Side-chain changes in a nanobody modelled against an AraC family regulator

The surface covered by the binder was a largely helical face of an AraC family transcriptional regulator from Paenibacillus sp. 32O-W, where aliphatic and aromatic side chains lay alongside charged ones. The binder was a nanobody that reached this face through its three complementarity-determining regions (CDRs) and part of its framework. All structures and effects on binding described here were computed, and none was measured.

Target sequence, possibly a single domain of the protein: MEDITLSKIAEELSIHPVWLSQVFKKETGQTFTDYLTDLRINRAKTLLRETSMKVYEIATAVGYNDLQYFGSLFKKKTGETPKAFRYGK

Starting nanobody: QVQLQESGGGLVQAGGSLRLSCAASGSHVIYLSMGWYRQAPGKQRELVAVIILEVIHYADSVKGRFTISRDNAKNTVYLQMDSLRPEDTAVYYCNALVYGPRAQSYWGQGTQVTVSS

Computed backbone of the complex, before any changes:
């Protein structure tokens, strides 16, 4: 969830979370959560294509502890399941 | 496990410049933030500059004089310090916040910056 992760970063850095959220959206065009999700999914794509890691290992490596959630999110973002993506072009 | 290695500290006269570097050794990690803190004797550690994904934030005391940048290919963050003043004298620490099942903060050992008048 965006607020939990962004709030933790803001706390660690002693920065106002509302300020960070607003500036992040303004400067990147995305919410913090969307940006982080895109980073995680893009890294999962790399691991799927360049390694033999099992899908559950990849989910953990990019920060998800729920394989079903990861699979659904990956498909939502890329249009394919992780398995299909690995063996596609 | 991430290890952070700072370099570039030293002694410089007021008005001079230094460039700090911090190399991160972790692979296959997402860096939520990388940045610099400093601590002068008898004072609390304070944020100097940080890159949060793509957003840059500076402490008011260093705006216009310090510039933070990052080389993503090398996982290295830099702090260019210009127009240095005696009050910039401190140990400068690199910090990285790494995403994972639980976000984890890592610190370098620090590098001394001393600005003489």
């Amino acid at each position: 969830m965006e607020d939990i992760t962004l709030s933790k970063i803001a706390e660690e850095l002693s920065i106002h979370p509302v300020w960070l959220s607003q500036v992040f959206k303004k400067e990147t065009g995305q919410t913090f959560t969307d940006y982080l999700t895109d980073l995680r999914i893009n890294r999962a794509k790399t691991l799927l294509r360049e390694t033999s890691m099992k899908v559950y290992e990849i989910a953990t490596a990019v920060g998800y502890n729920d394989l079903q959630y990861f699979g659904s999110l990956f498909k939502k973002k890329t249009g394919e399941t992780p398995k299909a993506f690995r063996y596609g072009k | 496990q991430v290890q952070l290695q700072e370099s570039g500290g030293g002694l410089v006269q007021a008005g001079g410049s230094l460039r700090l570097s911090c190399a991160a050794s972790g692979s296959h990690v997402i860096y939520l933030s990388m940045g610099w803190y400093r601590q002068a004797p008898g004072k609390q550690r304070e944020l100097v500059a940080v890159i949060i994904l793509e957003v840059i934030h500076y402490a008011d005391s260093v705006k216009g004089r310090f510039t933070i940048s990052r080389d993503n290919a090398k996982n290295t963050v830099y702090l260019q310090m210009d127009s240095l003043r005696p009050e910039d004298t401190a140990v400068y620490y690199c910090n990285a916040l790494v995403y994972g099942p639980r976000a984890q903060s890592y610190w370098g050992q620090g590098t001394q910056v001393t600005v003489s008048s």

Residues were numbered sequentially along each chain, without an antibody numbering scheme. Each candidate was made from and compared with the reference, the best design up to that point.

(1) Val29→Met, in CDR1, was predicted to be neutral and was not kept. Both side chains only grazed target Arg43, so the longer methionine appeared to find no additional surface.

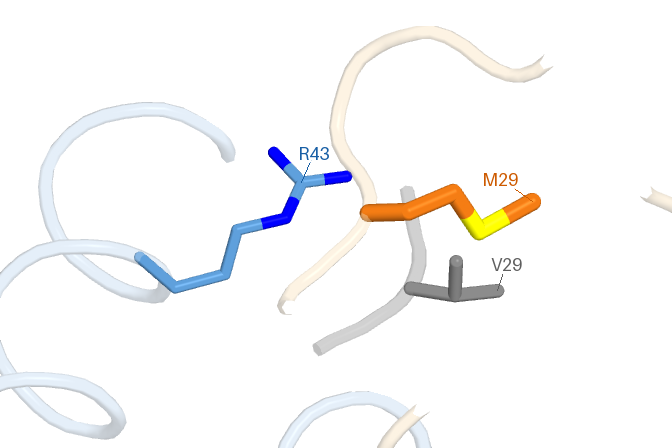
Val29→Met beside target Arg43, with the old side chain in gray, the new one in orange and the target in blue. In every panel, a dashed line is a polar contact in that particular model; the text follows the consensus of the predictions, so the two can differ.

(2) Val29→Met + Glu54→Gln + Gln104→Thr left predicted affinity essentially unchanged, and the reference stood. In CDR2, Gln54 preserved the hydrogen bond to target Tyr35 and also met target Thr28, suggesting that this bond needed no negative charge. Binder Met29 and Thr104 made no persistent contact.

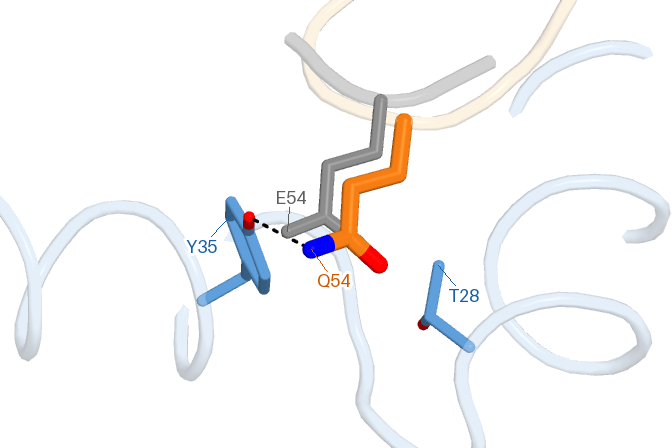
Glu54→Gln with target Thr28 and Tyr35.

(3) Ile30→Asp + Val50→Thr + Tyr99→Phe was neither favored nor disfavored by the calculation and was set aside. The polar replacements at binder positions 30 and 50 gave up packing against target Arg40 and Leu13, respectively. In CDR3, Phe99 lay against target Leu36 and Leu39 but, lacking a hydroxyl, lost the hydrogen bond to Arg40. New contacts may have compensated, including a hydrogen bond from framework Tyr37 to the backbone of target Leu13.

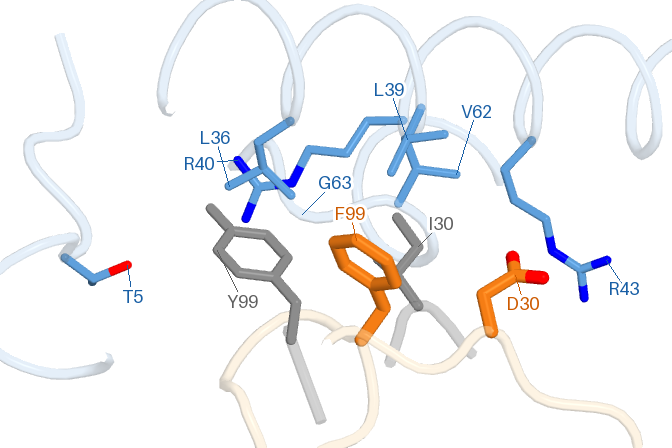
Tyr99→Phe and Ile30→Asp among target residues including Leu36, Leu39, Arg40 and Arg43.

(4) Arg102→Ile had no appreciable effect on predicted binding and was not retained. Neither residue at this CDR3 position engaged the target consistently, which probably explained why its charge mattered little.

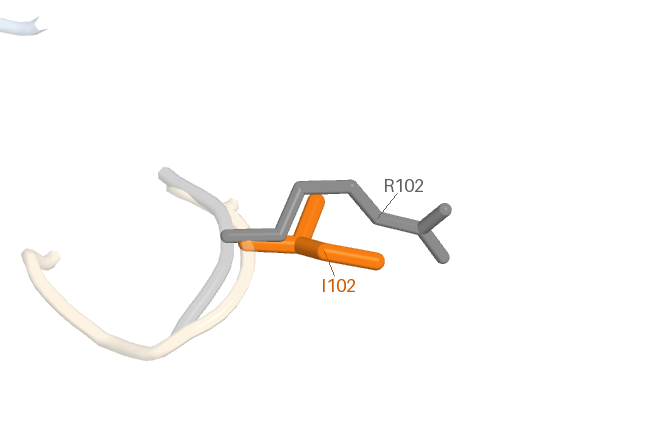
Arg102→Ile, with no target residue near enough to be drawn.

(5) Ser27→Tyr + Leu53→Ile + Val55→Arg was predicted to impair binding severely. In the reference, binder Leu53 rested against target Phe24, Phe32 and Tyr35, binder Val55 shared Phe24, and binder Ser27 brushed target Arg43. Altered branching and a new charge beside this aromatic patch might have disrupted packing, but the candidate could not be placed reliably on the target, and no single change could be blamed.

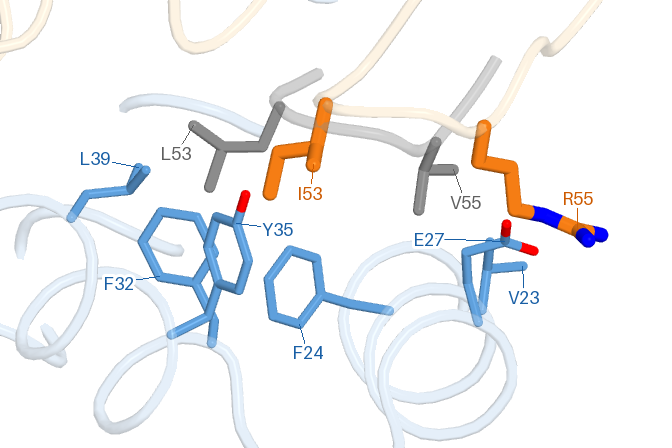
Leu53→Ile and Val55→Arg with target residues including Phe24, Glu27, Phe32 and Tyr35.

(6) With Leu32→Ile + Ser33→Ala + Ser105→Asp, predicted affinity decreased. Leu32 in CDR1 had contacted target Ile9 and Leu36, while binder Ser33 and Ser105 had only skimmed target Leu13 and Glu12, respectively. No dependable binding geometry emerged, leaving the cause unresolved.

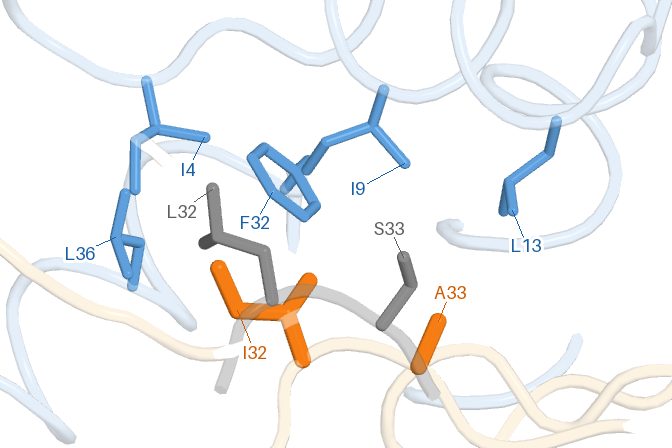
Leu32→Ile and Ser33→Ala with target residues including Ile9, Leu13 and Leu36.

(7) Leu53→Ala + Glu54→Gln + Tyr99→Asp was predicted to improve binding and became the reference. Binder Asp99 exchanged the broad packing and hydrogen bond of tyrosine for a salt bridge with target Arg40. In CDR2, the smaller Ala53 still reached target Phe24 and Tyr35, while Gln54 left target Tyr35 for Thr28. Charge pairing was a plausible source of the gain, although the three changes were not separated.

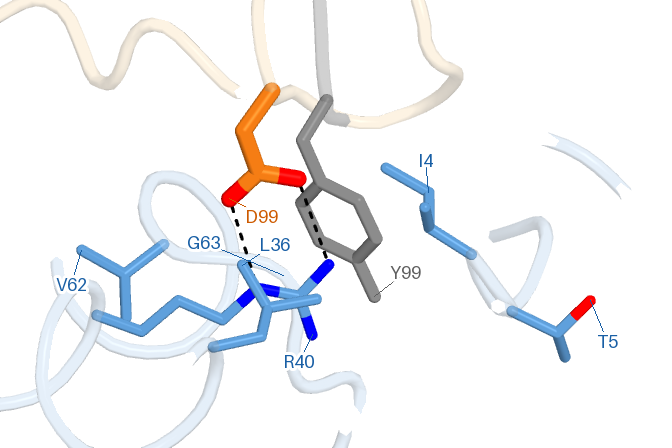
Tyr99→Asp with target Arg40 and neighbors including Ile4 and Leu36.

(8) The calculation disfavored His28→Ser + Leu32→Asn + Ser105→Gly. Binder position 28 kept its backbone hydrogen bond with target Arg43, and position 105 remained out of steady contact. Binder Asn32 still met target Ile9 but lost Ile4. A polar amide may have suited these aliphatic neighbors poorly, though its effect was not isolated.

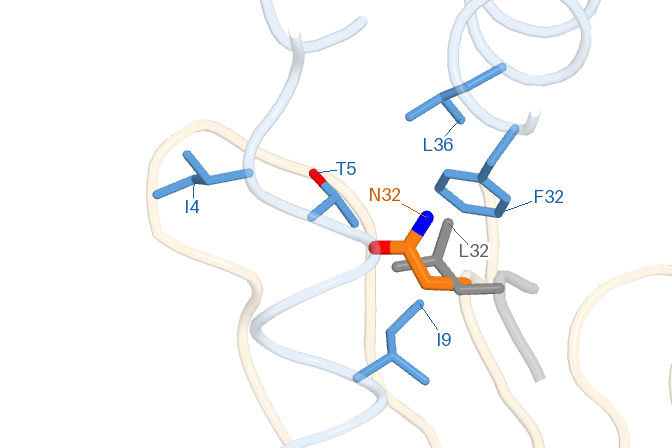
Leu32→Asn with target residues including Ile4 and Ile9.

(9) Val29→Met, now made on the new reference, was again predicted to be neutral and was left out. Neither side chain held a lasting contact, and a new hydrogen bond from binder Gln54 to the backbone of target Glu27 brought no evident benefit.

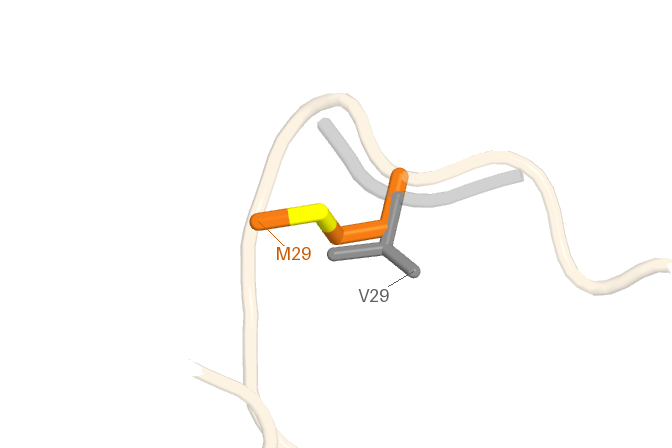
Val29→Met, without any target residue close enough to show.

(10) Ile52→Asp was strongly disfavored by the calculation. This CDR2 isoleucine had nestled among target Leu13, Leu20 and Phe24, and the candidate had no well-defined placement. The likely reason was the cost of stripping water from a carboxylate in a nonpolar site, together with the lost packing.

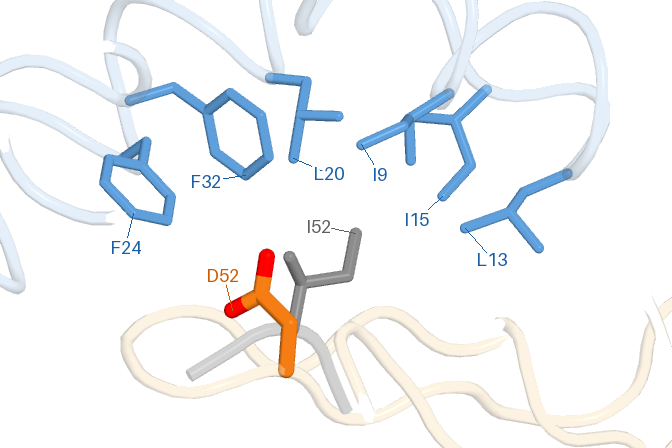
Ile52→Asp, laid onto the earlier design's pose, with target residues including Leu13, Leu20 and Phe24.

(11) Ser33→Leu increased predicted affinity and was carried forward. The CDR1 serine had lightly touched target Leu13, and leucine added an equally marginal contact with target Ile9. Framework Leu47 gained packing against target Leu13, while binder Leu32, Ile52 and His57 each lost some. A nonpolar residue may have matched this surface better, but the contacts did not clearly explain the gain.

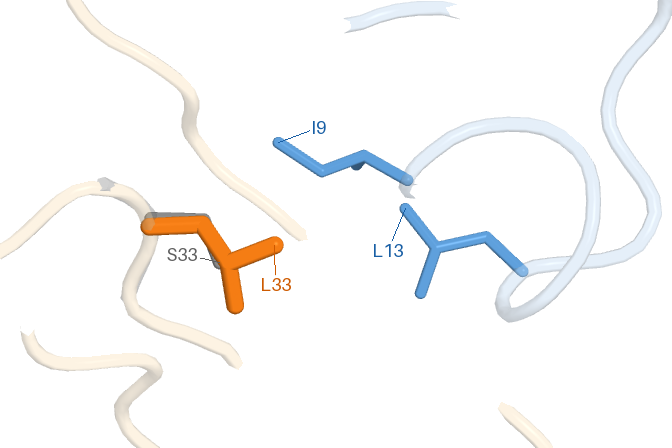
Ser33→Leu beside target Ile9 and Leu13.

(12) Leu33→Tyr was predicted to be beneficial, and this candidate became the reference. Where leucine had scarcely reached the target, tyrosine packed against its Ile9, Glu12 and Leu13 and formed a hydrogen bond to Glu12. A ring tipped with a hydroxyl appeared well suited to a site where nonpolar surface met an acidic side chain.

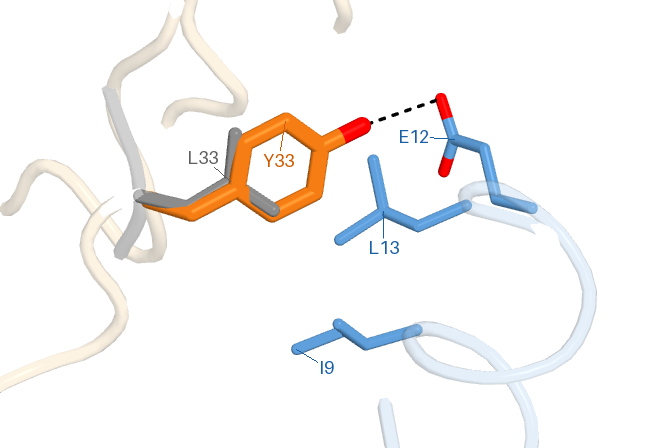
Leu33→Tyr with target Ile9, Glu12 and Leu13.

(13) With Asp99→Leu, predicted affinity decreased sharply. Leucine lay against target Leu36, Leu39 and Arg40 but could not form the salt bridge, and binder Ile30 also lost contact with Arg40. This single change suggested that charge pairing was worth much more here than added nonpolar contact. The earlier tolerance of Phe99 had been judged against a reference with no such bridge to lose.

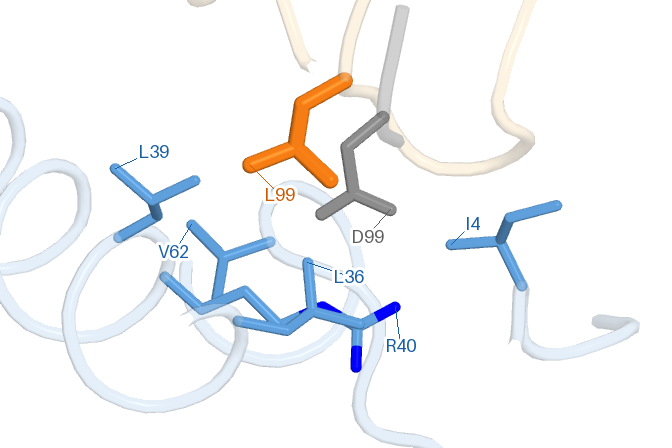
Asp99→Leu with target residues including Leu36, Leu39 and Arg40.

(14) Ala103→Asn was predicted to be deleterious. The methyl group of this CDR3 alanine had rested on target Ile4, whereas asparagine found no stable partner, and nearby binder Pro101 lost target Ala61. The larger, polar residue may have eased the loop away from the surface.

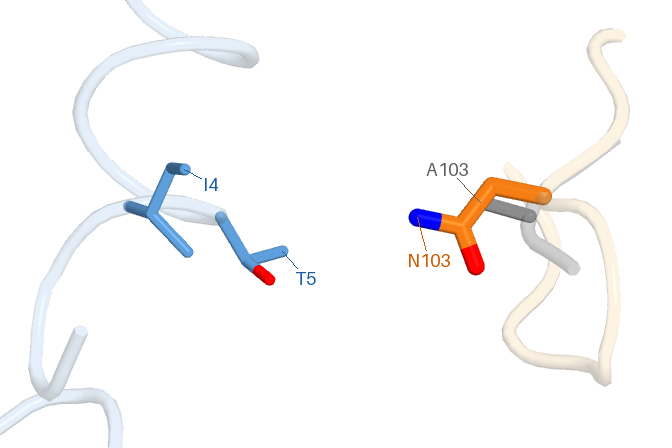
Ala103→Asn near target Ile4 and Thr5.

(15) Leu32→Trp was predicted to impair binding. The indole left target Ile4 and spread across target Thr5, Lys8, Ile9, Phe32 and Leu36. Despite some gains elsewhere, binder Tyr33 lost its hydrogen bond to target Glu12, and binder Leu97 and Pro101 lost target Ile9 and Ala61, respectively. The bulky ring seemed to gain its contacts at the expense of more useful ones.

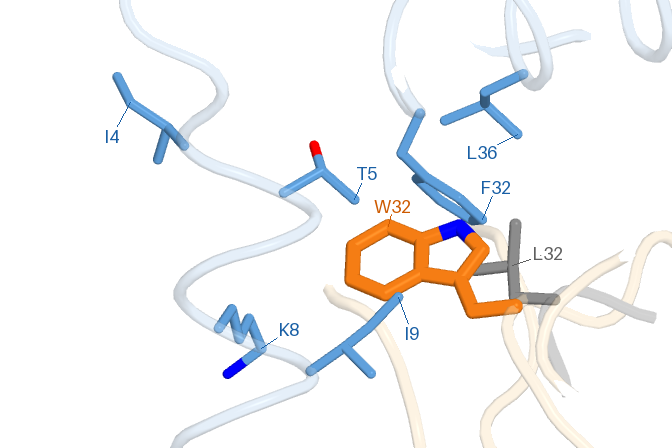
Leu32→Trp with target Ile4, Thr5, Lys8, Ile9, Phe32 and Leu36.

(16) The calculation heavily disfavored Tyr33→Trp + Val55→Lys + Gly100→Asp, and the nanobody adopted a different pose. Binder Trp33 met target Leu13, Ile15 and Leu20, with no hydrogen bond to Glu12. Binder Lys55 retained target Glu27 but lost Val23 and Phe24, while binder Asp100 only brushed target Leu36 and Leu39. Any of the changes could have driven the rearrangement.

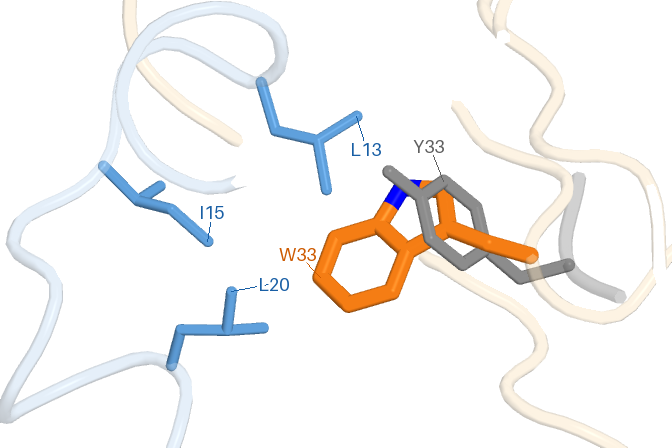
Tyr33→Trp, with the old binder laid onto the new pose, beside target Leu13, Ile15 and Leu20.

(17) Ile30→Phe lowered predicted affinity. The CDR1 isoleucine had contacted target Leu39, Arg40 and Arg43, whereas phenylalanine kept only Leu39. The rigid ring probably fitted poorly beside the arginines. Lost packing might not have been the whole explanation, since aspartate had been tolerated here alongside other changes.

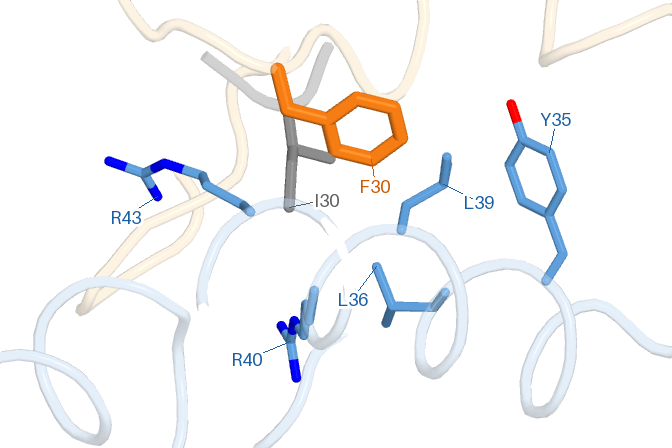
Ile30→Phe with target residues including Leu39, Arg40 and Arg43.

The best design was candidate 12, which carried Ser33→Tyr + Leu53→Ala + Glu54→Gln + Tyr99→Asp. The calculation favored it greatly over the starting nanobody, and its interface was predicted with confidence.

Final nanobody: QVQLQESGGGLVQAGGSLRLSCAASGSHVIYLYMGWYRQAPGKQRELVAVIIAQVIHYADSVKGRFTISRDNAKNTVYLQMDSLRPEDTAVYYCNALVDGPRAQSYWGQGTQVTVSS

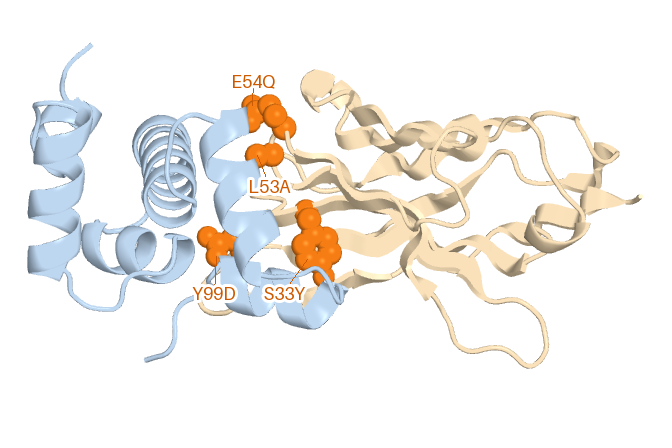
The whole final complex, with the target in pale blue, the binder in pale orange and the side chains that differ from the start as orange spheres.

Overall, the predictions favored a nonpolar interface supported by well-placed polar partners. The clearest preferences were an aspartate at binder position 99, paired with target Arg40, and a tyrosine at position 33, covering target Ile9 and Leu13 while hydrogen-bonding to Glu12. They also favored aliphatic residues of modest size: binder Ile52 against target Leu20, binder Ile30 against target Leu39, Arg40 and Arg43, and binder Leu32 and Ala103 against target Ile4. Binder Ala53 and Val55 covered the region around target Phe24, although these positions were varied only in combination. The changes tried at binder positions 29 and 102 mattered little. The calculations argued against a carboxylate at binder position 52, a nonpolar replacement for Asp99, a larger polar residue at 103, and bulky aromatic rings at 30 or 32.